# Designing a minibinder for an anti-sigma factor antagonist

A serine stands out in a largely hydrophobic site on the anti-sigma factor antagonist from Mycolicibacterium. It forms hydrogen bonds with the starting design, an 81-residue minibinder that lays its first and fourth helices against this target. All structures and binding effects described here come from computation, not measurement.

Target sequence: MNVDVTINGDDLTAIIQVTGDLAYGSTDVFVRAVADLTARARGLRHLRVDMAALRFFDSAGLASLLTAHSQAVAAGMELHLDNRPAQLNRVLDITGMQKLFAAG

Starting binder: MGFMKLLAFILQLLLNVLSSKPEQAEGNAAAQGPEGAPDPDYKVRIKALMRLMEKAKKKHPEGREIFDILWEQFEEILKEQ

Here is the predicted structure of the unmutated complex.
Amino acid sequence: MNVDVTINGDDLTAIIQVTGDLAYGSTDVFVRAVADLTARARGLRHLRVDMAALRFFDSAGLASLLTAHSQAVAAGMELHLDNRPAQLNRVLDITGMQKLFAAG
Amino acid sequence: MGFMKLLAFILQLLLNVLSSKPEQAEGNAAAQGPEGAPDPDYKVRIKALMRLMEKAKKKHPEGREIFDILWEQFEEILKEQ
Repeated sequence: MNVDVTINGDDLTAIIQVTGDLAYGSTDVFVRAVADLTARARGLRHLRVDMAALRFFDSAGLASLLTAHSQAVAAGMELHLDNRPAQLNRVLDITGMQKLFAAG
Repeated sequence: MGFMKLLAFILQLLLNVLSSKPEQAEGNAAAQGPEGAPDPDYKVRIKALMRLMEKAKKKHPEGREIFDILWEQFEEILKEQ
């Protein structure tokens, strides 16, 4: 599990690219990256999680996305999930949680 | 049990419950039950998850917003026929 963070100050946007598994035993890297970003990058309005390189997720991964949403909201940001795998879209749809993640 | 582990556990149980819901019957006439309704056990399980979330919310006040969001989604699921 790797994360890469890019800040585009012109768009008030931070991008976190996730690579590998967002799953049990690997979510700490992602959660810490979001927490560090929201604590130090004031004035940003958008946090984009780029999931194009995501290989796998489970319920722990979903929990980490909900936690990231809560952290982003507390920091005054909208959380976007870009390049969502179809399985994640299905999960968000059947749980009704798609509203938490702004359309982008 | 820590907050993240408990949240992940609740979400896994929710997904298991929702995966066991009867599918839409439109393309699946052989899947009709006597009532033609979804398995009533899934709503019983959702209510049990809501009770678990009440206990989790008391134990982990830092997760209050997340549990409140899930509570609203569970209520919407219970309204389905």

Mutations always refer to the binder. Each candidate is made from and compared with the current lead, initially the starting design.

## Candidate 1

Q: Methionine 4 to arginine and glutamine 12 to aspartate in helix 1 join isoleucine 69 to glutamate in helix 4. Met4 rests on target Ala63, Ser64 and Thr67, Gln12 hydrogen-bonds to target Ser59, and Ile69 contacts target Leu100. What follows?

A: The combination is computed to be strongly unfavorable. Arg4 and Glu69 form salt bridges with target Asp28 and Lys99, but position 4 leaves Ala63 and Ser64, and Asp12 loses the hydrogen bond. The new charge pairs apparently cannot repay these losses.

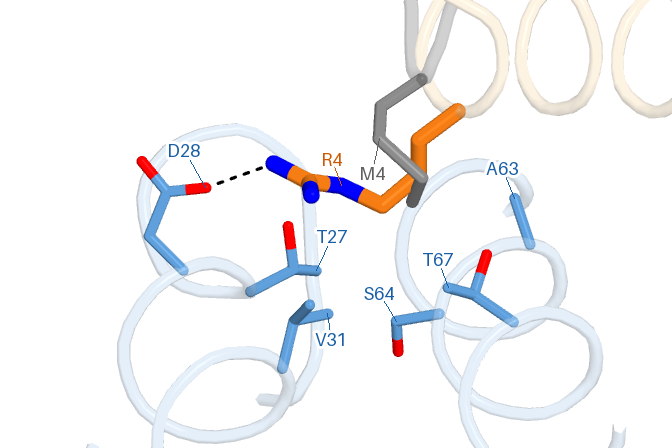
Methionine 4 to arginine, with the old side chain gray, the new one orange, and target residues including Asp28, Val31 and Thr67 blue. Dashes in these pictures mark polar contacts in a single prediction; the text goes by what most predictions agree on, which may be fewer bonds.

## Candidate 2

Q: Binder Leu7, in helix 1, lies against target Ala63. What does leucine 7 to arginine do?

A: It is predicted to be highly deleterious, and no reliable bound arrangement emerges. A long, charged side chain probably fits poorly against alanine's small nonpolar surface.

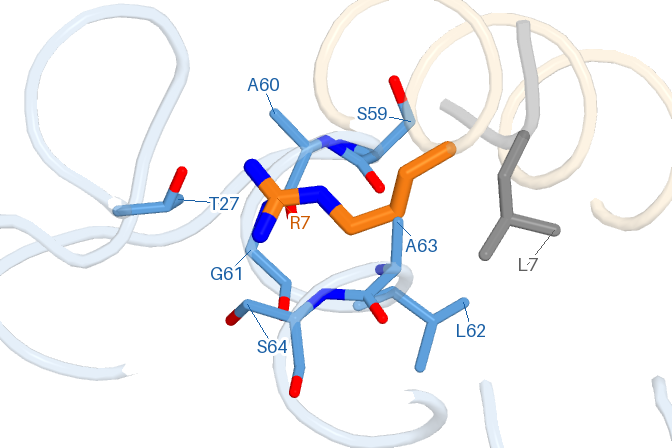
Leucine 7 to arginine, overlaid on the current lead's pose near target Ser59, Ala60 and Ala63.

## Candidate 3

Q: Leucine 7 to glutamine puts an uncharged amide at the same contact with target Ala63. How does it fare?

A: This too is computed to be very unfavorable, and the binder cannot be placed with confidence. Since glutamine carries no charge, the loss of hydrophobic character is the likelier shared cause.

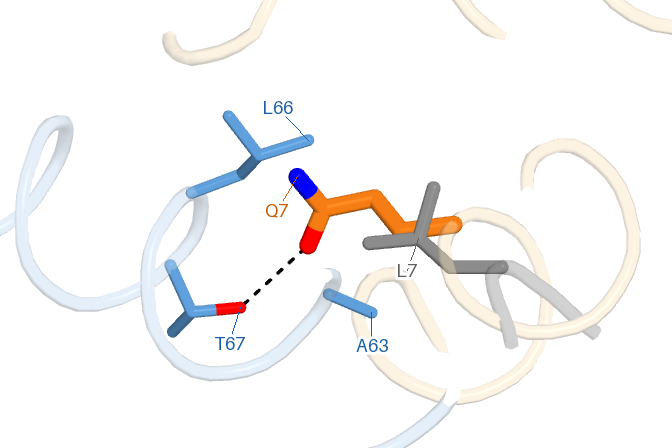
Leucine 7 to glutamine beside target Ala63, Leu66 and Thr67.

## Candidate 4

Q: Binder Met4 contacts target Ala63, Ser64 and Thr67; Ala8 meets target Ala60 and makes a backbone hydrogen bond to target Ser59; Ile66 touches target Leu66 and Ser70. What comes of methionine 4 to asparagine, alanine 8 to tyrosine and isoleucine 66 to asparagine?

A: Together they are predicted to be severely deleterious, leaving the complex uncertain. Two hydrophobic contacts turn polar and a small residue turns bulky, and any of these could be responsible.

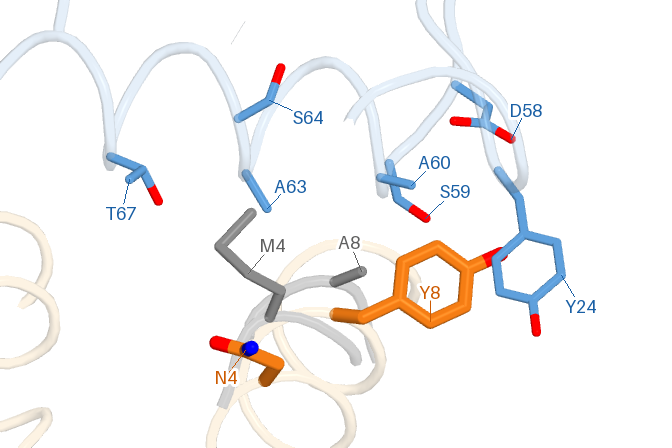
Alanine 8 to tyrosine and methionine 4 to asparagine near target Ser59, Ala60, Ala63 and Thr67.

## Candidate 5

Q: In helix 4, isoleucine 66 to leucine shifts the branch point of a side chain touching target Leu66 and Ser70. Does that matter?

A: The swap is computed to be unfavorable. The new leucine keeps target Leu66 but loses Ser70. Size and hydrophobicity hardly change, which suggests that shape matters here.

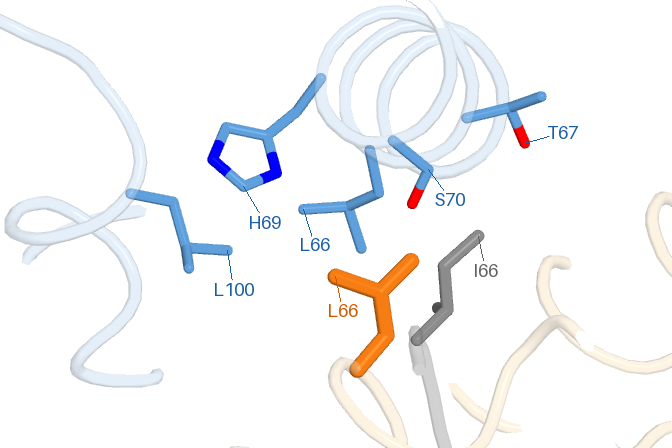
Isoleucine 66 to leucine opposite target Leu66, His69 and Ser70.

## Candidate 6

Q: Binder Lys5 grazes target Tyr24, Gln12 bonds to target Ser59, and Met50 in helix 3 has no lasting target contact. What happens with lysine 5 to arginine, glutamine 12 to aspartate and methionine 50 to valine?

A: The set is predicted to be deleterious. Neither Arg5 nor Val50 engages the target steadily, and Asp12 only brushes Ser59. The missing hydrogen bond is a plausible cause, though not an isolated one.

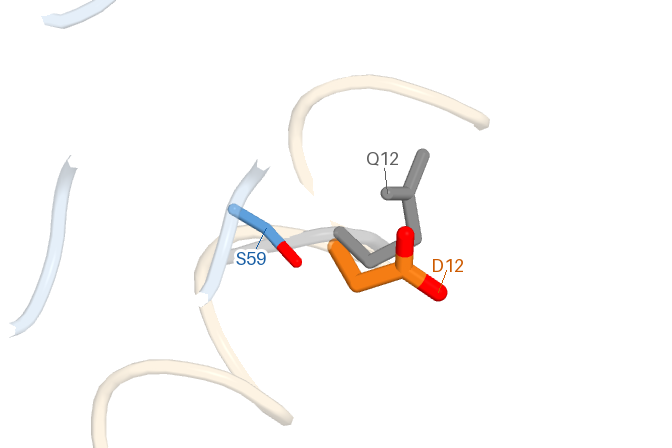
Glutamine 12 to aspartate beside target Ser59.

## Candidate 7

Q: Binder Leu15, in helix 1, sits on target Val91. What is the effect of leucine 15 to tyrosine?

A: The mutation is computed to be unfavorable. Tyr15 keeps Val91 and adds target Ile94 and Thr95, while binder Leu70 loses target Met97. The larger ring may gain its contacts by disturbing neighboring packing.

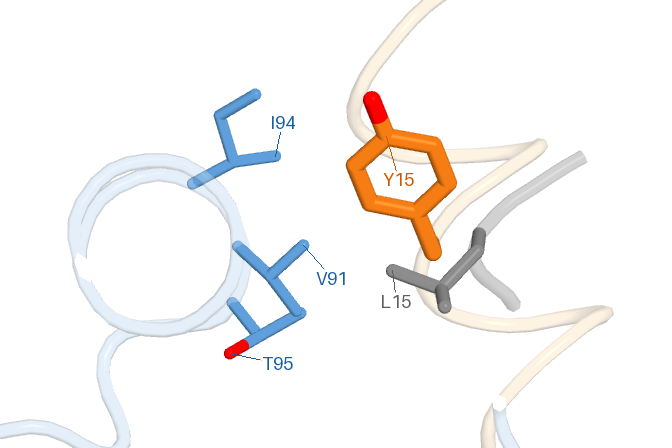
Leucine 15 to tyrosine with target Val91, Ile94 and Thr95.

## Candidate 8

Q: Isoleucine 66 to valine shortens the side chain facing target Leu66 and Ser70. How does it compare?

A: It is predicted to be neutral, and the current lead stays. Val66 retains only target Leu66, while binder Glu65 gains a hydrogen bond to Ser70. Leucine also lost the Ser70 packing, so valine may fare better through that new bond or by sharing isoleucine's branching near the backbone.

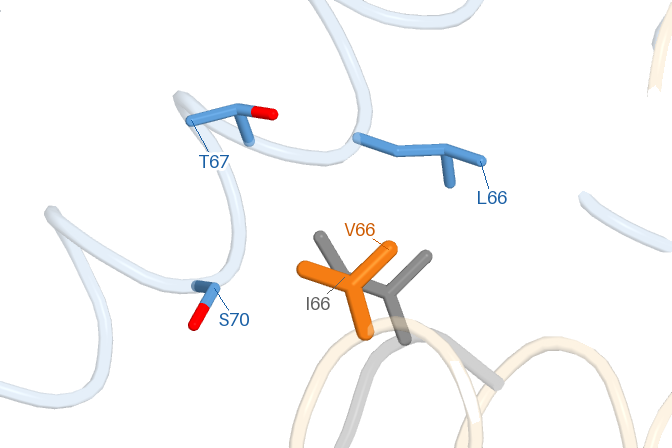
Isoleucine 66 to valine near target Leu66, Thr67 and Ser70.

## Candidate 9

Q: Binder Leu70, in helix 4, presses against target Met97. What does leucine 70 to lysine bring?

A: Lysine is computed to be strongly unfavorable, with no dependable binding pose. Burying its charge against nonpolar methionine is probably costly.

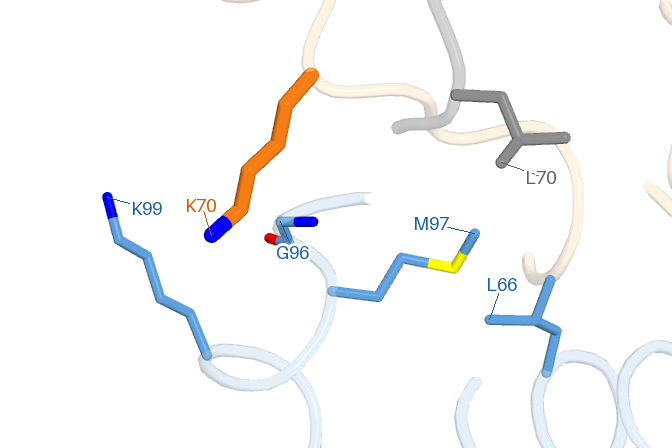
Leucine 70 to lysine, superimposed on the current lead's pose near target Leu66, Met97 and Lys99.

## Candidate 10

Q: Binder Ala8 touches target Ala60 and makes a backbone hydrogen bond to target Ser59. What results from alanine 8 to isoleucine?

A: The change is predicted to be deleterious. Ile8 still meets Ala60, but the hydrogen bond disappears. Extra bulk likely keeps helix 1 from approaching as closely.

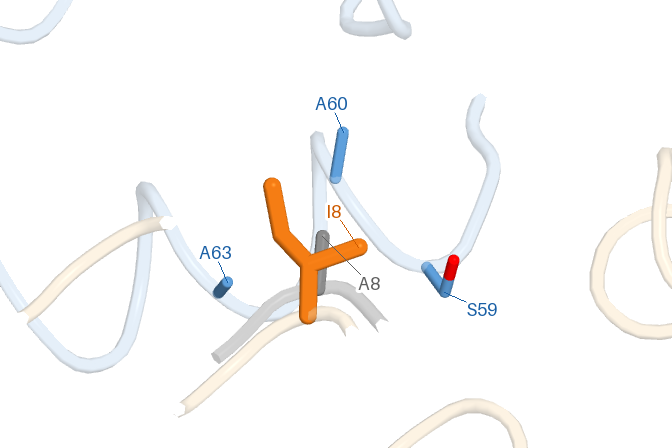
Alanine 8 to isoleucine facing target Ser59, Ala60 and Ala63.

## Candidate 11

Q: Binder Gly63 lies in a loop without steady target contact, while Ile69 touches target Leu100 and Gln73 touches target Gly96. How do glycine 63 to leucine, isoleucine 69 to alanine and glutamine 73 to arginine fare?

A: The trio is computed to be very unfavorable, and its placement is too uncertain to assign contacts. Losing a flexible loop glycine or most of a hydrophobic side chain could matter, but the three effects cannot be separated.

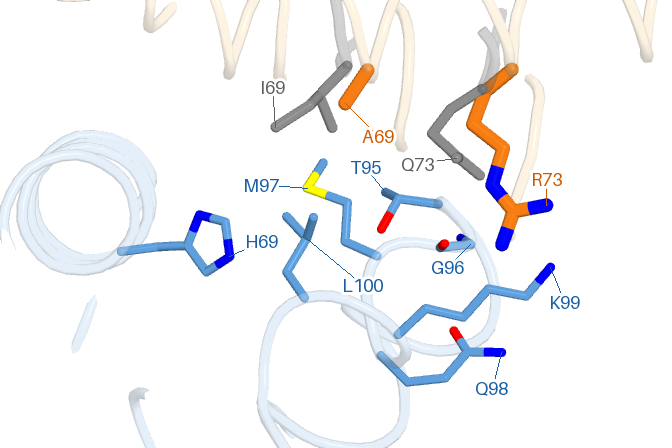
Glutamine 73 to arginine and isoleucine 69 to alanine, overlaid on the current lead's pose near target Gly96, Met97 and Leu100.

## Candidate 12

Q: Binder Met4 covers target Ala63, Ser64 and Thr67, Gln12 bonds to target Ser59, and Leu70 meets target Met97. What about methionine 4 to serine, glutamine 12 to leucine and leucine 70 to isoleucine?

A: This candidate is predicted to be deleterious. Ile70 holds on to Met97, but Ser4 and Leu12 only skim the target. Serine seems too short to replace methionine, and leucine's side chain cannot hydrogen-bond, so either may contribute.

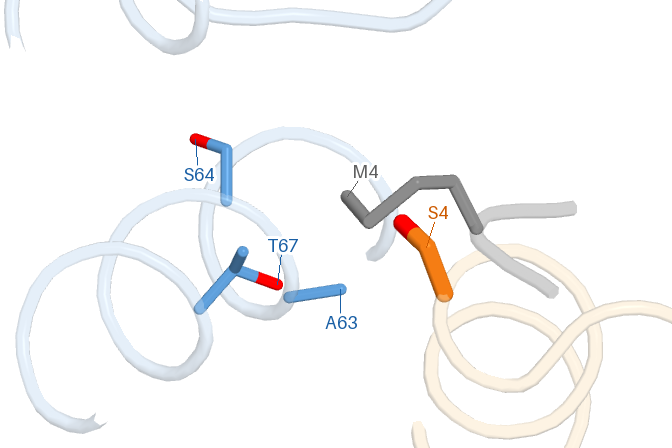
Methionine 4 to serine beside target Ala63, Ser64 and Thr67.

## Candidate 13

Q: Binder Gln73, in helix 4, contacts Gly96 in a target loop. What does glutamine 73 to arginine do alone?

A: It is predicted to be beneficial, and this candidate becomes the current lead. Arg73 hydrogen-bonds to the backbone of target Ile94 and lies against Ile94 and Thr95. Binder Met4, Leu7 and Leu15 also gain contacts. Arginine's length probably brings a hydrogen-bond donor within reach of a backbone carbonyl. Candidate 11's setback therefore likely involves its other mutations.

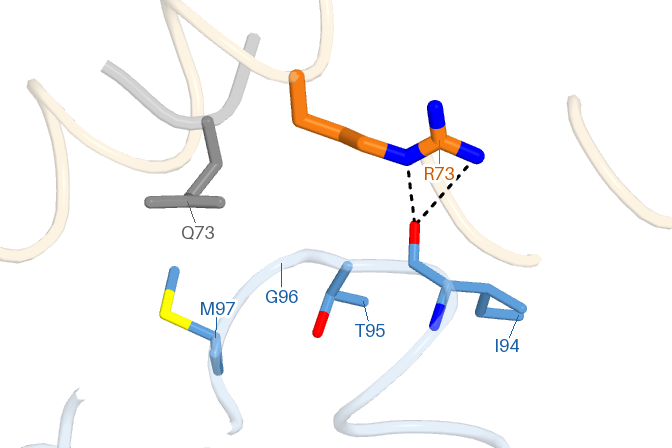
Glutamine 73 to arginine with target Ile94, Thr95, Gly96 and Met97.

## Candidate 14

Q: Binder Phe3, in helix 1, only grazes target Thr67. What follows from phenylalanine 3 to histidine?

A: Histidine is computed to be strongly unfavorable. It grazes Thr67 as before, while binder Glu65 loses target Leu100 and Arg73 loses its packing against target Ile94. The local contacts do not explain so large an effect; Phe3 may support the binder's own fold.

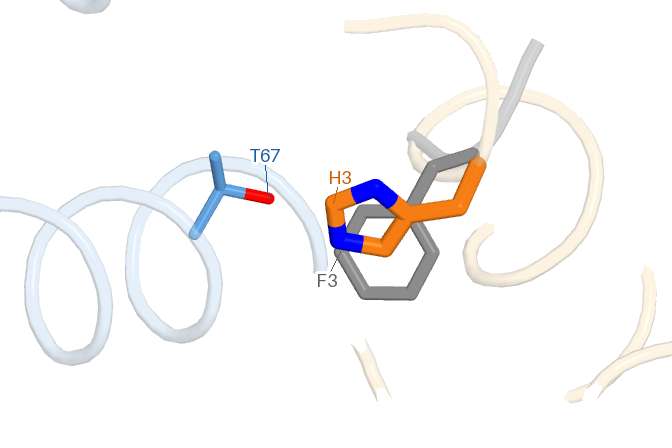
Phenylalanine 3 to histidine near target Thr67.

## Candidate 15

Q: Along helix 1, Leu11 touches target Leu62 and Ala63, Leu15 touches target Val91 and Ile94, and Leu18 also meets Ile94. What happens with leucine 11 to phenylalanine, leucine 15 to methionine and leucine 18 to tyrosine?

A: The result is predicted to be highly deleterious. Phe11 adds target Ser59, Leu66 and Thr95, Met15 shifts to Ser59, and Tyr18 keeps Ile94. Binder Gln12 loses its bond to Ser59, and Met4 loses target Thr67. The added bulk may unseat the helix.

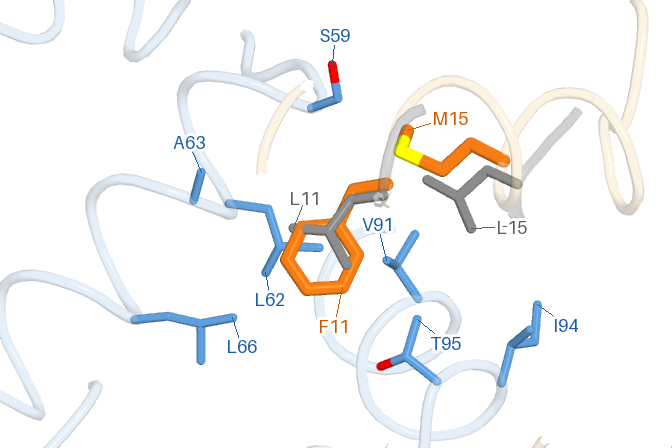
Leucine 11 to phenylalanine and leucine 15 to methionine among target Ser59, Leu62, Leu66, Val91 and Thr95.

## Candidate 16

Q: Binder Leu14 contacts target Thr95, loop residue Gln32 has no stable target contact, and Ile69 now meets target Gly96, Met97, Lys99 and Leu100. What comes of leucine 14 to isoleucine, glutamine 32 to glutamate and isoleucine 69 to valine?

A: The combination is computed to be favorable, and all three join Arg73 in the current lead. Ile14 only brushes Thr95, Glu32 stays out of contact, and Val69 keeps all but Gly96. Binder Leu11 gains target Met97, and Glu65 gains a hydrogen bond to target His69. The helices may settle better, though no single mutation can take credit.

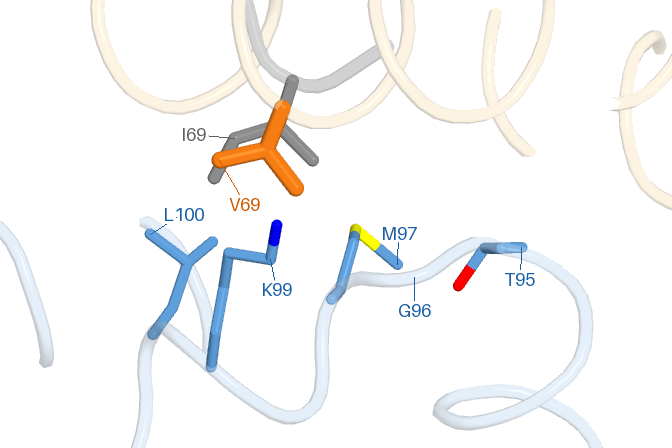
Isoleucine 69 to valine beside target Met97, Lys99 and Leu100.

## Candidate 17

Q: Binder Leu7 and Leu11 both contact target Ala63 and Leu66, with Leu11 also reaching target Leu62 and Met97; Ile46 in helix 3 lacks steady target contact. How do leucine 7 to glutamine, leucine 11 to isoleucine and isoleucine 46 to leucine fare?

A: They are predicted to be severely deleterious. Gln7 bonds to the Ala63 backbone, but Ile11 loses Met97, binder Met4 loses target Ala63 and Thr67, and Ala8 loses its bond to target Ser59. The new polar contact apparently cannot offset a loosened helix 1.

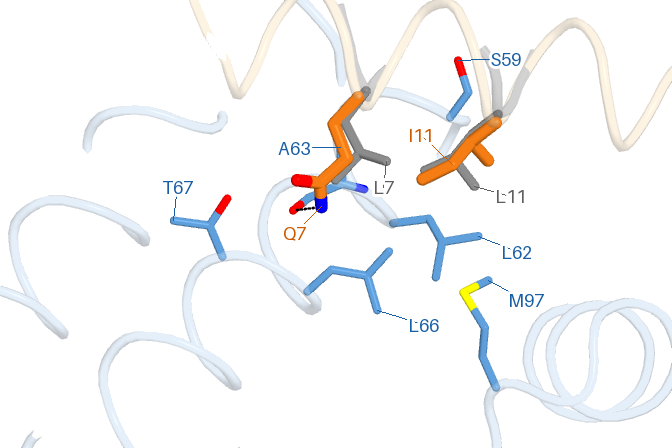
Leucine 11 to isoleucine and leucine 7 to glutamine near target Leu62, Ala63, Leu66 and Met97.

## Candidate 18

Q: With binder Leu7 resting on target Ala63 and Leu66, what does leucine 7 to glutamine alone do to the current lead?

A: It is computed to be very unfavorable, as in the starting design. Gln7 keeps both contacts, although binder Met4 loses target Thr67. Occupying the space seems insufficient: an amide likely pays a price for leaving water that leucine avoids.

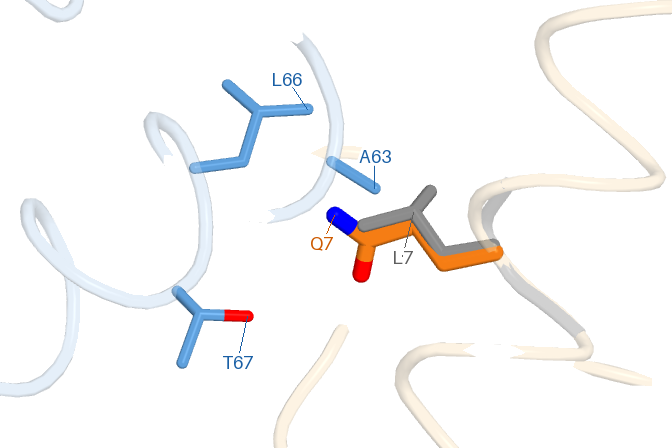
Leucine 7 to glutamine against target Ala63, Leu66 and Thr67.

## Candidate 19

Q: Binder Leu11 contacts target Leu62, Ala63, Leu66 and Met97, Gln12 bonds to target Ser59, and loop residue Glu62 skims target Ser70. What results from leucine 11 to isoleucine, glutamine 12 to aspartate and glutamate 62 to threonine?

A: These mutations are predicted to be deleterious. Ile11 gains Ser59 but loses Leu66 and Met97, Asp12 keeps the hydrogen bond without the packing, and Thr62 still skims Ser70. Reduced packing at positions 11 and 12 may be the cause.

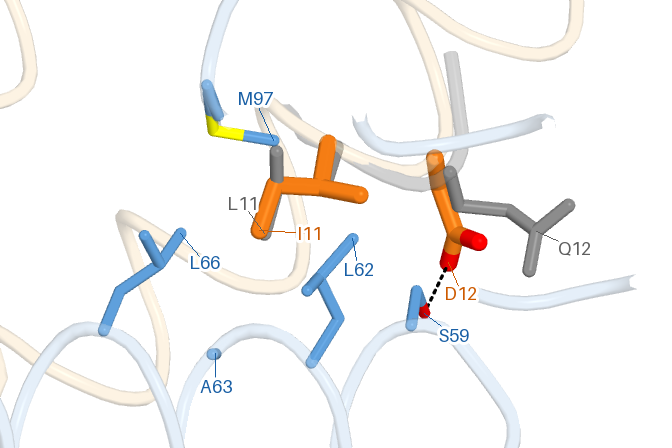
Leucine 11 to isoleucine and glutamine 12 to aspartate with target Ser59, Leu62, Leu66 and Met97.

## What the target wants from a binder

The best design overall is candidate 16, which has a confidently modelled interface and is computed to be favorable relative to the start. It carries leucine 14 to isoleucine, glutamine 32 to glutamate, isoleucine 69 to valine and glutamine 73 to arginine.

Final binder: MGFMKLLAFILQLILNVLSSKPEQAEGNAAAEGPEGAPDPDYKVRIKALMRLMEKAKKKHPEGREIFDVLWERFEEILKEQ

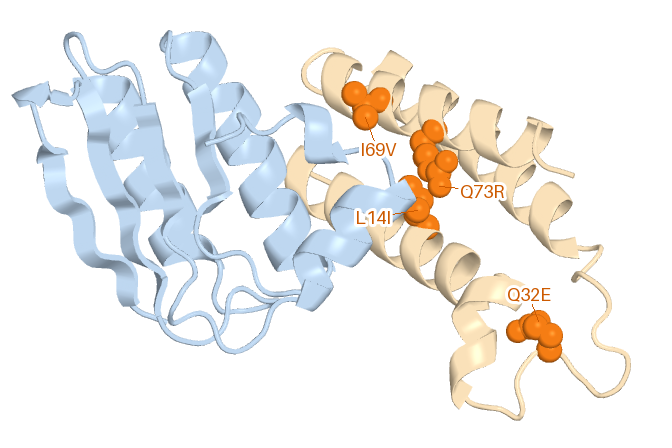
The final complex, with the target pale blue, the binder pale orange, and side chains that differ from the start as orange spheres.

On helix 1, the predictions favor a nonpolar face, with leucine at position 7 against target Ala63 and Leu66 and a small alanine at 8 beside target Ser59 and Ala60. Binder Met4, Leu11, Leu15 and Leu18 extend that face, and Gln12 hydrogen-bonds to Ser59, although positions 4, 11, 12 and 18 are tested only in combinations. Binder Phe3 is worth keeping despite its faint contact.

On helix 4, they favor isoleucine or valine at 66, a compact hydrophobic residue at 69, leucine at 70 against target Met97, and arginine at 73 reaching the backbone of target Ile94. Binder Glu65 adds a hydrogen bond to target His69, and Glu72 a salt bridge with target Lys99.

The predictions disfavor polar or charged side chains at binder position 7, lysine at 70, leucine at 66, and added bulk at 8 or 15. Extra contacts alone do not ensure stronger predicted binding, especially when existing packing or hydrogen bonds give way.